Target, a periplasmic protein from Vibrionaceae: MKKYLLIPILMLSFNAFAEVTKDDVNAMRKEVKAMTKEEVTAKHIELFEAVKADPSEKNCDAFGAFDKASLREKKIDLMDMEAQKRGYDVSMACL

Starting antibody Fv: VH: QVQLVQSGAELKKPGSSVKVSCKASGYTITKDYLNWVKQAPGQGLEWIGRINAGSGTAHYNQDFKDKATLTVDKSTNTAYMELSSLRSEDTAVYYCARIDLGSRVDWGQGTLVTVSS VL: DIQMTQSPSTLSASVGDRVTITCKASENIDNYLSWYQQKPGKAPKLLIYGASILATGVPSRFSGSGSGTDFTLTISSLQPDDFATYYCGQTYLNQWTFGQGTKVEVK

Predicted starting complex, target first:
């Protein structure tokens, strides 16, 4: 059984406006690059469920940075419609 | 059935303020973000900002941070947008909009604010 | 901020025509793009989200494509109900930015 890396969600130093920056995405890409697609999928679901339970700025921004980084690192399969839908749903709900 | 019902049209003088209401029914707003959008006559759509109705924390488009103030009254399931120091360029239809995790956007019917001397 | 540029600004078409509207983002927004329809005196209506996913209840003659910076809305066979103004909107990086709109009108 592979130990899932407990990747600390980057505690992004957000401005007063609590938004995801390009620097935040780029920092998260470094973490995601080290992950397998299976690990990315598991974390993607975990972060999505956190938003669903509580759409706070913190949870929204954590998912947002992770989803964008995962797309840029090609760790989300284009045929994974559930992952793609999770990403879009949060981007719209968490503006 | 989710509905957002906005307050009626307003005719205001320059320098005054206006508070537009957006009453939600069919859901409880406390777990949602509520957005506000401006559309000046014959123009496109401009996002003003959003409010987390649960925490009362608002995030604004930089162009509106000194113009608009977003609030929520949880007890009446109603969101508010106040526009201050009204000018003629504030004449527009203002919409509230809810966007949920089901990728649905529910819009209010719009509120015309007319600023005229 | 990310700018969205639509073309054309106005499009004259007949019922049955294939209509294509384009939207260009000033930077890469992945698939974080939606399309809206608006008729006079009415609020906008969501047609497409995630660049290509049809919203519930929207007719299948509407489709969206693209990713990154270049996006397209297509109406395969224009119907009388489709004469309206169309907007793209992006939700990348916690901002909601709209294109200037495309009015589709009777030829």
């Amino acid at each position: 059984m592979k130990k899932y890396l407990l990747i600390p969600i980057l505690m992004l130093s957000f401005n007063a406006f609590a938004e995801v920056t390009k620097d935040d995405v780029n920092a998260m890409r470094k973490e995601v690059k080290a992950m397998t697609k299976e690990e990315v999928t598991a974390k993607h679901i975990e972060l999505f469920e956190a938003v669903k339970a509580d759409p706070s700025e913190k949870n929204c921004d954590a998912f947002g940075a992770f989803d964008k980084a995962s797309l840029r690192e090609k760790k989300i399969d284009l045929m994974d419609m559930e992952a793609q839908k999770r990403g879009y749903d949060v981007s719209m709900a968490c503006l | 059935q989710v509905q957002l019902v906005q307050s009626g049209a307003e005719l205001k003088k320059p320098g005054s303020s206006v508070k537009v209401s957006c009453k939600a029914s069919g859901y409880t707003i406390t777990k949602d973000y509520l957005n506000w959008v401006k559309q000046a006559p014959g123009q496109g759509l401009e996002w003003i900002g959003r409010i987390n109705a649960g925490s009362g924390t608002a995030h604004y488009n930089q162009d509106f941070k000194d113009k608009a103030t977003l609030t929520v009254d949880k007890s009446t399931n109603t969101a508010y947008m106040e526009l201050s120091s009204l000018r003629s360029e504030d004449t527009a239809v203002y919409y509230c909009a809810r966007i949920d995790l089901g990728s649905r956007v529910d819009w209010g019917q719009g509120t015309l604010v007319t600023v005229s001397s | 901020d990310i700018q969205m540029t639509q073309s054309p600004s106005t499009l004259s078409a007949s019922v049955g025509d294939r209509v294509t509207i384009t939207c260009k983002a000033s930077e890469n927004i992945d698939n974080y793009l939606s399309w809206y329809q608006q008729k006079p005196g009415k609020a906008p209506k969501l047609l497409i989200y995630g660049a290509s996913i049809l919203a519930t209840g929207v007719p299948s003659r509407f489709s969206g494509s693209g990713s990154g910076t270049d996006f397209t809305l297509t109406i395969s066979s224009l119907q009388p109900d489709d004469f309206a103004t169309y907007y793209c909107g992006q939700t990348y990086l916690n901002q909601w930015t709209f294109g200037q709109g495309t009015k589709v009108e009777v030829k």

The site was mostly helical. The heavy CDR3 lay against target V51, K52 and the stretch from D89 to A93, the light CDR1 met target D67, K68, L71 and R72, and both chains touched the target's terminal L95. Residues marked heavy or light belong to the antibody, numbered sequentially along each chain. All structures and binding effects described here were computed, not measured.

The first mutant, heavy D100E with heavy L101Y, behaved in the prediction as a severely compromised binder. Heavy L101 had nestled among target V51, K52, D89, V90 and A93, while heavy D100 had no stable contact. The mutant could not be placed reliably, so crowding by the larger tyrosine was only a possible explanation.

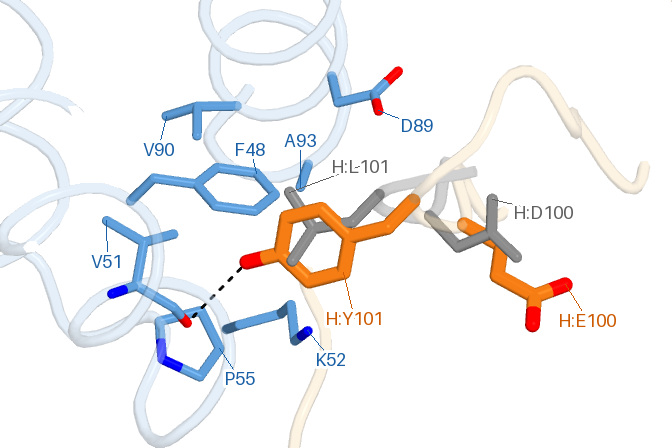
Heavy L101Y and D100E near target V51, K52, V90 and A93, with old side chains gray, new ones orange and target residues blue. The close-ups each come from a single predicted structure, whose polar contacts are dashed; some don't hold up in repeat predictions, and the text doesn't count them.

Heavy R50W with light E27D and Y32D rendered the antibody far less potent in predicted binding. Heavy R50 had hydrogen-bonded to the target L95 backbone, light E27 had paired with target K22, and light Y32 had hydrogen-bonded to target D67. No dependable complex emerged, though an aspartate facing the acidic target D67 could have been repelled.

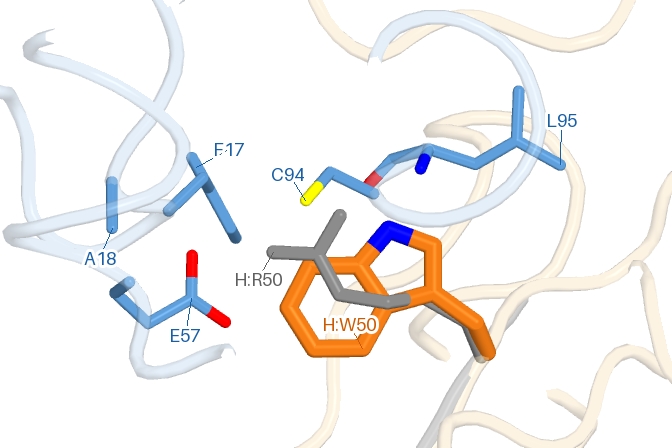
Heavy R50W, overlaid on the earlier pose, near target E57, C94 and L95.

The computed effect of light Y32H and Q95I on binding, judged against the starting design, was a reduction. The shorter histidine rested on target G87, Y88 and S91, without the tyrosine's bond to target D67 or its packing on K68. Light position 95 only grazed target L95 before and after, making the lost tyrosine the likelier cause.

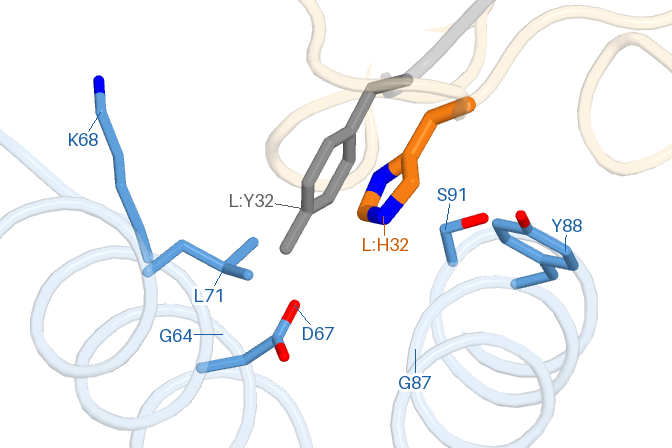
Light Y32H with target D67, K68, G87, Y88 and S91.

In the light N28Q, D30Q and T91V mutant, predicted recognition of the target was much poorer. Both glutamines lost contact with target R72, although light Q30 found a hydrogen bond to target Q84. Light V91 kept the threonine's packing but lacked the hydroxyl to bond with target S91. Any of these polar losses could have contributed.

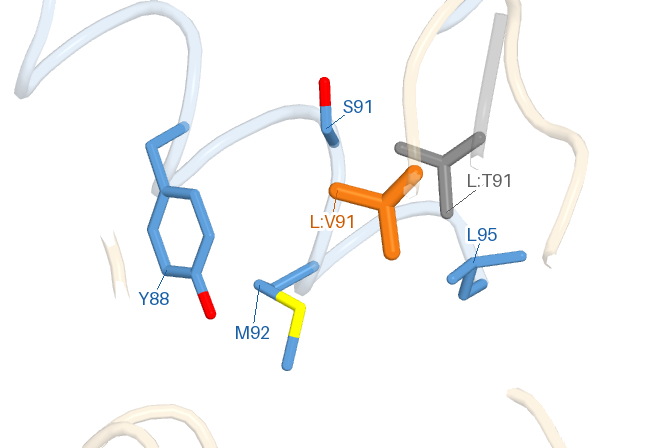
Light T91V with target Y88, S91, M92 and L95.

Light Y32H with S34F seemed to leave modelled affinity far lower. Light S34 had only brushed target M92, and the mutant had no trustworthy binding geometry. Removing the tyrosine that bonded to target D67 may have been compounded by fitting a phenyl ring into a serine's space.

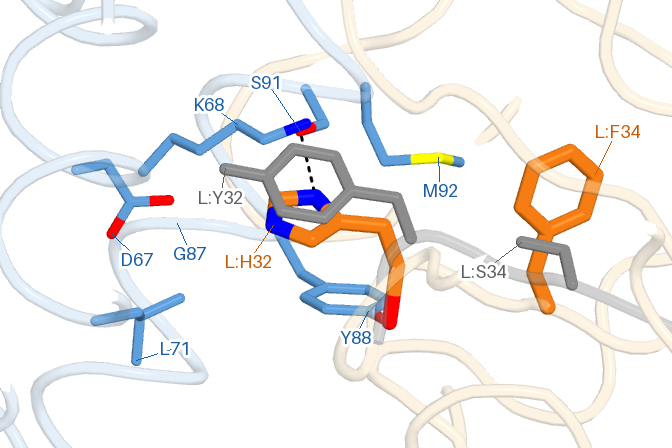
Light Y32H and S34F with target D67, Y88, S91 and M92.

With heavy Y33R and S103Y, predicted engagement with the target faded. The arginine kept the packing on target C94, adding a salt bridge to target E57 and bonds to the P55 and C94 backbones. Heavy Y103, however, lost the serine's hydrogen bond to target D89, and heavy R50 lost its bond to target L95. The losses may have outweighed the gains.

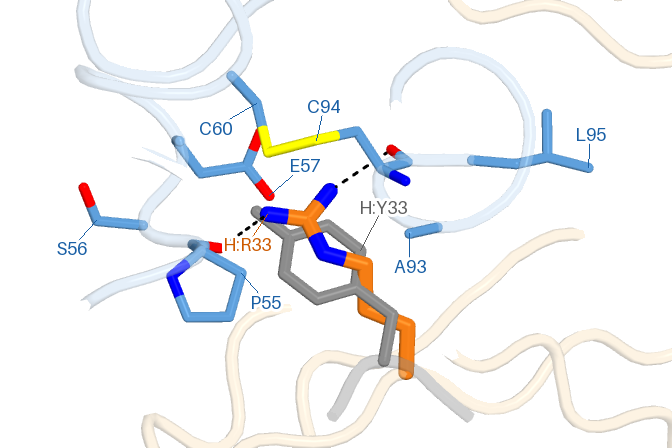
Heavy Y33R with target P55, E57 and C94.

The heavy N35T and G102D mutant behaved as an improved binder in the prediction and became the best design so far. Heavy T35 touched target L95 less than the asparagine had, and heavy position 102 remained at the fringe of target K85 and D89. Light D30 gained packing on target R72, but the contacts did not clearly explain the improvement.

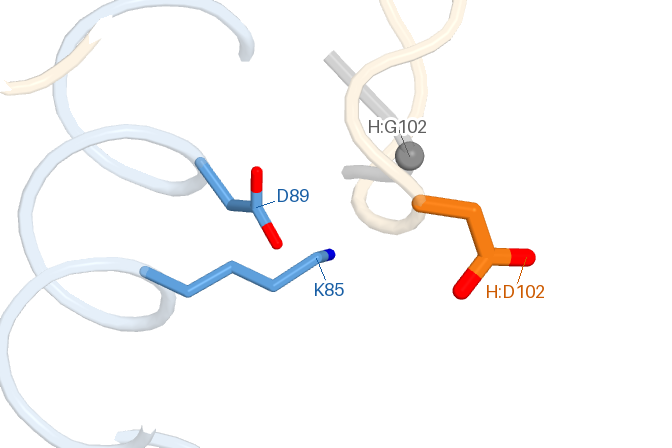
Heavy G102D with target K85 and D89.

Light Y32D and L93V rendered this new design less potent in computed binding. The aspartate put a negative charge beside target D67, where the tyrosine had offered a hydrogen bond. The shorter valine gave up the leucine's packing on target V20, K22 and K68, and light E27 lost its salt bridge to target K22. Repulsion and lost packing were both plausible causes.

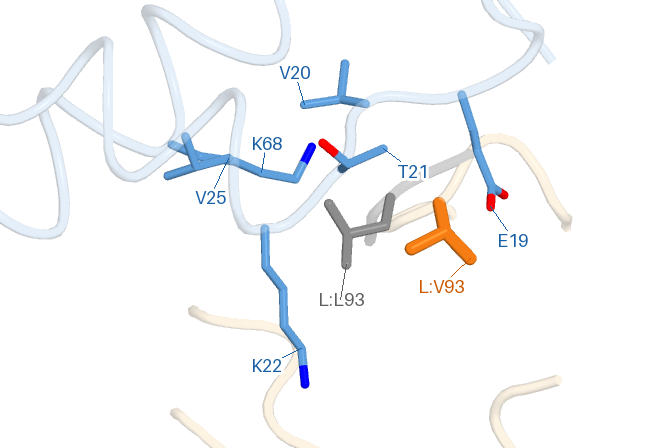
Light L93V with target E19, V20, K22 and K68.

The predicted effect of heavy I99K with light N28Y, judged against the best design so far, was reduced binding. Heavy K99 still touched target M92 but brought a charge to a nonpolar patch, which was probably unfavorable. Light Y28 stayed against target R72 without the earlier backbone hydrogen bond, and heavy R50 lost a salt bridge to target E57.

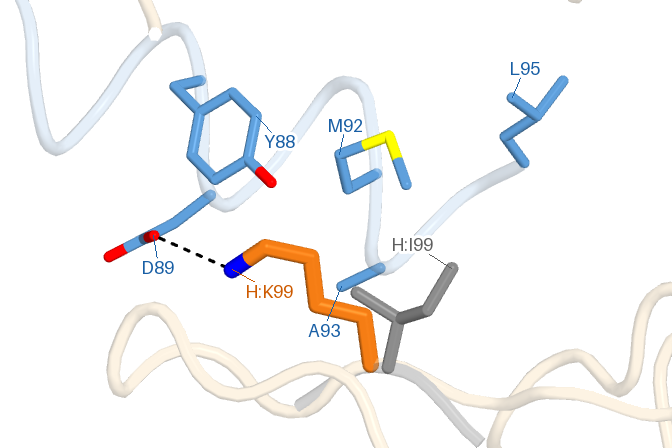
Heavy I99K with target M92, A93 and L95.

In the mutant carrying heavy Y33F and light I53L, modelled recognition was better, and both replacements were kept. Lacking the hydroxyl, heavy F33 leaned on target P55 instead of bonding to its backbone, and heavy N52 took over that bond. Light L53 touched target M81 and Q84 just as the isoleucine had. The rearrangement around target P55 may have helped, though neither replacement was tested alone.

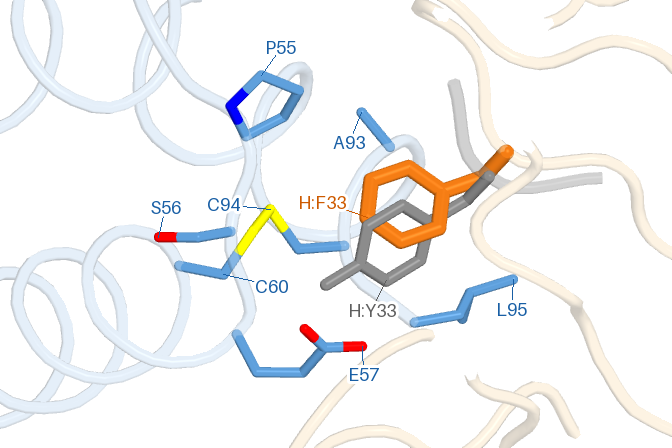
Heavy Y33F with target P55, C60, A93 and C94.

Heavy L34I with light N31G appeared to leave predicted affinity higher, and this pair was also carried forward. Heavy position 34 had no lasting target contact in either form, and light position 31 stayed peripheral. Heavy T35 gained a bond to the target L95 backbone, while heavy R50 switched from that backbone to target C94's. Any benefit was probably indirect, perhaps through loop shape.

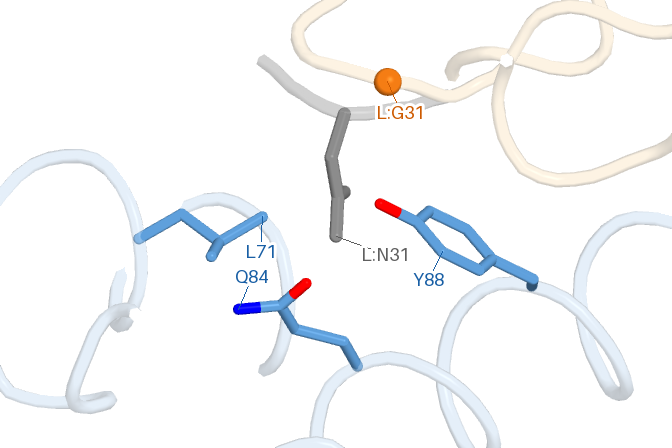
Light N31G with target L71, Q84 and Y88.

With heavy S103N plus light D30Y and W96L, computed engagement intensified, making this the best design so far. Heavy N103 preserved the hydrogen bond to target D89, and light L96 still lay against target L95. Light Y30 traded a salt bridge with target R72 for packing on target L71 and R72, while light S34 and Y49 gained contact with target M92. Better nonpolar fit may have repaid the lost charge pair.

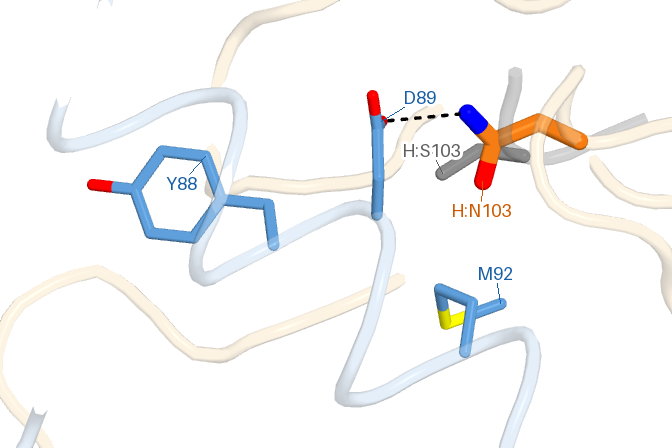
Heavy S103N with target Y88, D89 and M92.

The mutant with heavy T35N and light Y30D, both returns to starting residues, behaved as a badly compromised binder in the prediction. Heavy N35 bonded to the target L95 backbone, and light D30 recovered its salt bridge to target R72. However, the tyrosine's packing on target L71 and R72 disappeared, as did the heavy N52 bond to target P55. The added polar contacts apparently did not compensate.

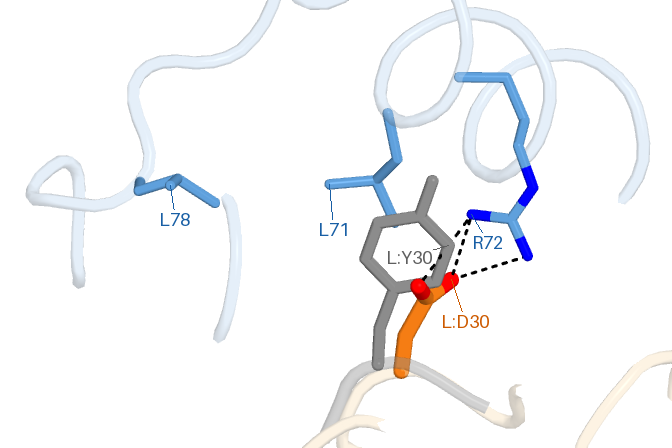
Light Y30D with target L71, R72 and L78.

Heavy I99L and L101Y with light Y30R rendered the antibody far less potent in modelled binding. Heavy L99 kept target M92 but lost A93 and L95, heavy Y101 lost target V90, and heavy N103 no longer bonded to target D89. Light R30 formed a salt bridge to target D67 and a hydrogen bond to target Q84. A poorer fit of the heavy CDR3 may have outweighed those additions.

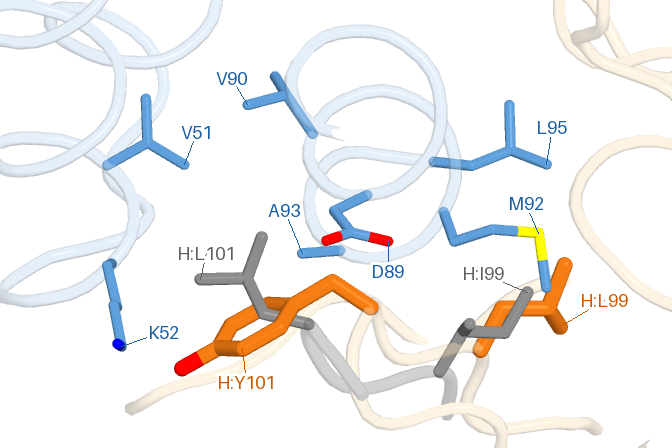
Heavy L101Y and I99L with target D89, V90, M92, A93 and L95.

The predicted effect of heavy I99F with light Y92W on binding was about neutral, and neither replacement was kept. Heavy F99 held target M92 and L95 but not A93. Light W92 retained the contacts with target K68 and exchanged a hydrogen bond to target R72 for packing on L71. Both rings may have been tolerated, or their effects may have cancelled.

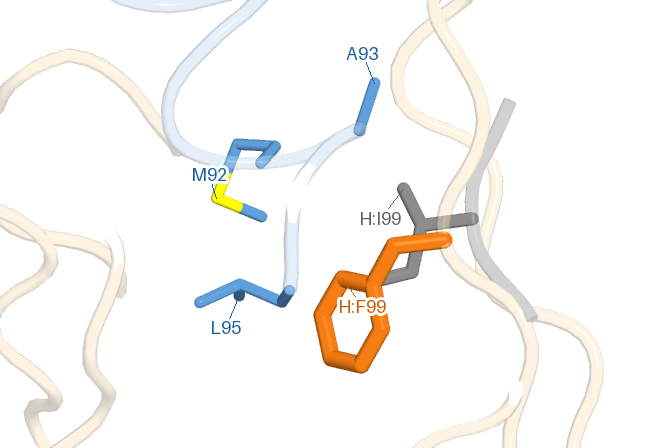
Heavy I99F with target M92, A93 and L95.

The best design overall carried heavy Y33F, L34I, N35T, G102D and S103N with light D30Y, N31G, I53L and W96L. It was predicted to bind far better than the start, with a confidently modelled interface.

Its sequence: VH: QVQLVQSGAELKKPGSSVKVSCKASGYTITKDFITWVKQAPGQGLEWIGRINAGSGTAHYNQDFKDKATLTVDKSTNTAYMELSSLRSEDTAVYYCARIDLDNRVDWGQGTLVTVSS VL: DIQMTQSPSTLSASVGDRVTITCKASENIYGYLSWYQQKPGKAPKLLIYGASLLATGVPSRFSGSGSGTDFTLTISSLQPDDFATYYCGQTYLNQLTFGQGTKVEVK

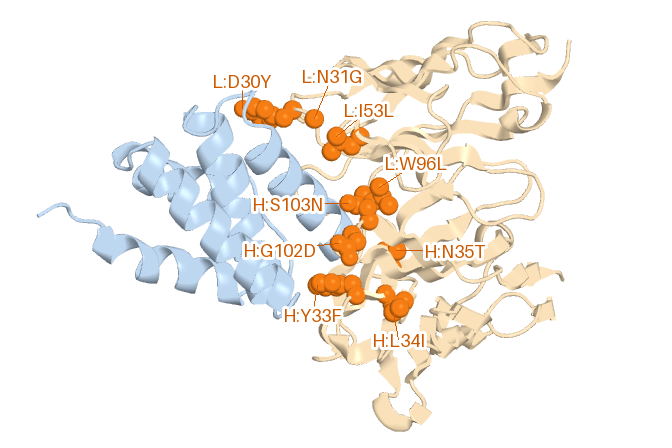
The whole final complex, with the target pale blue, the antibody pale orange and side chains that differ from the start as orange spheres.

The predictions favored nonpolar cover for the target's C-terminal end: heavy L101 on target V90 and A93, heavy I99 on target M92, A93 and L95, light L96 on target L95, and heavy F33 on target C60 and C94. They favored tyrosines at light 30, over target L71 and R72, and at light 32, bonded to target D67. Compact polar side chains suited heavy 103, facing target D89, and light 91, facing target S91. Phenylalanine at heavy 99 and tryptophan at light 92 were tolerated together.

The predictions disfavored mutants with histidine or aspartate at light 32, tyrosine at heavy 101 or 103, lysine at heavy 99, or a charged residue in place of light Y30. Because replacements always came in groups, these preferences remained inferences, but new salt bridges repeatedly failed to rescue mutants that had lost established packing and hydrogen bonds.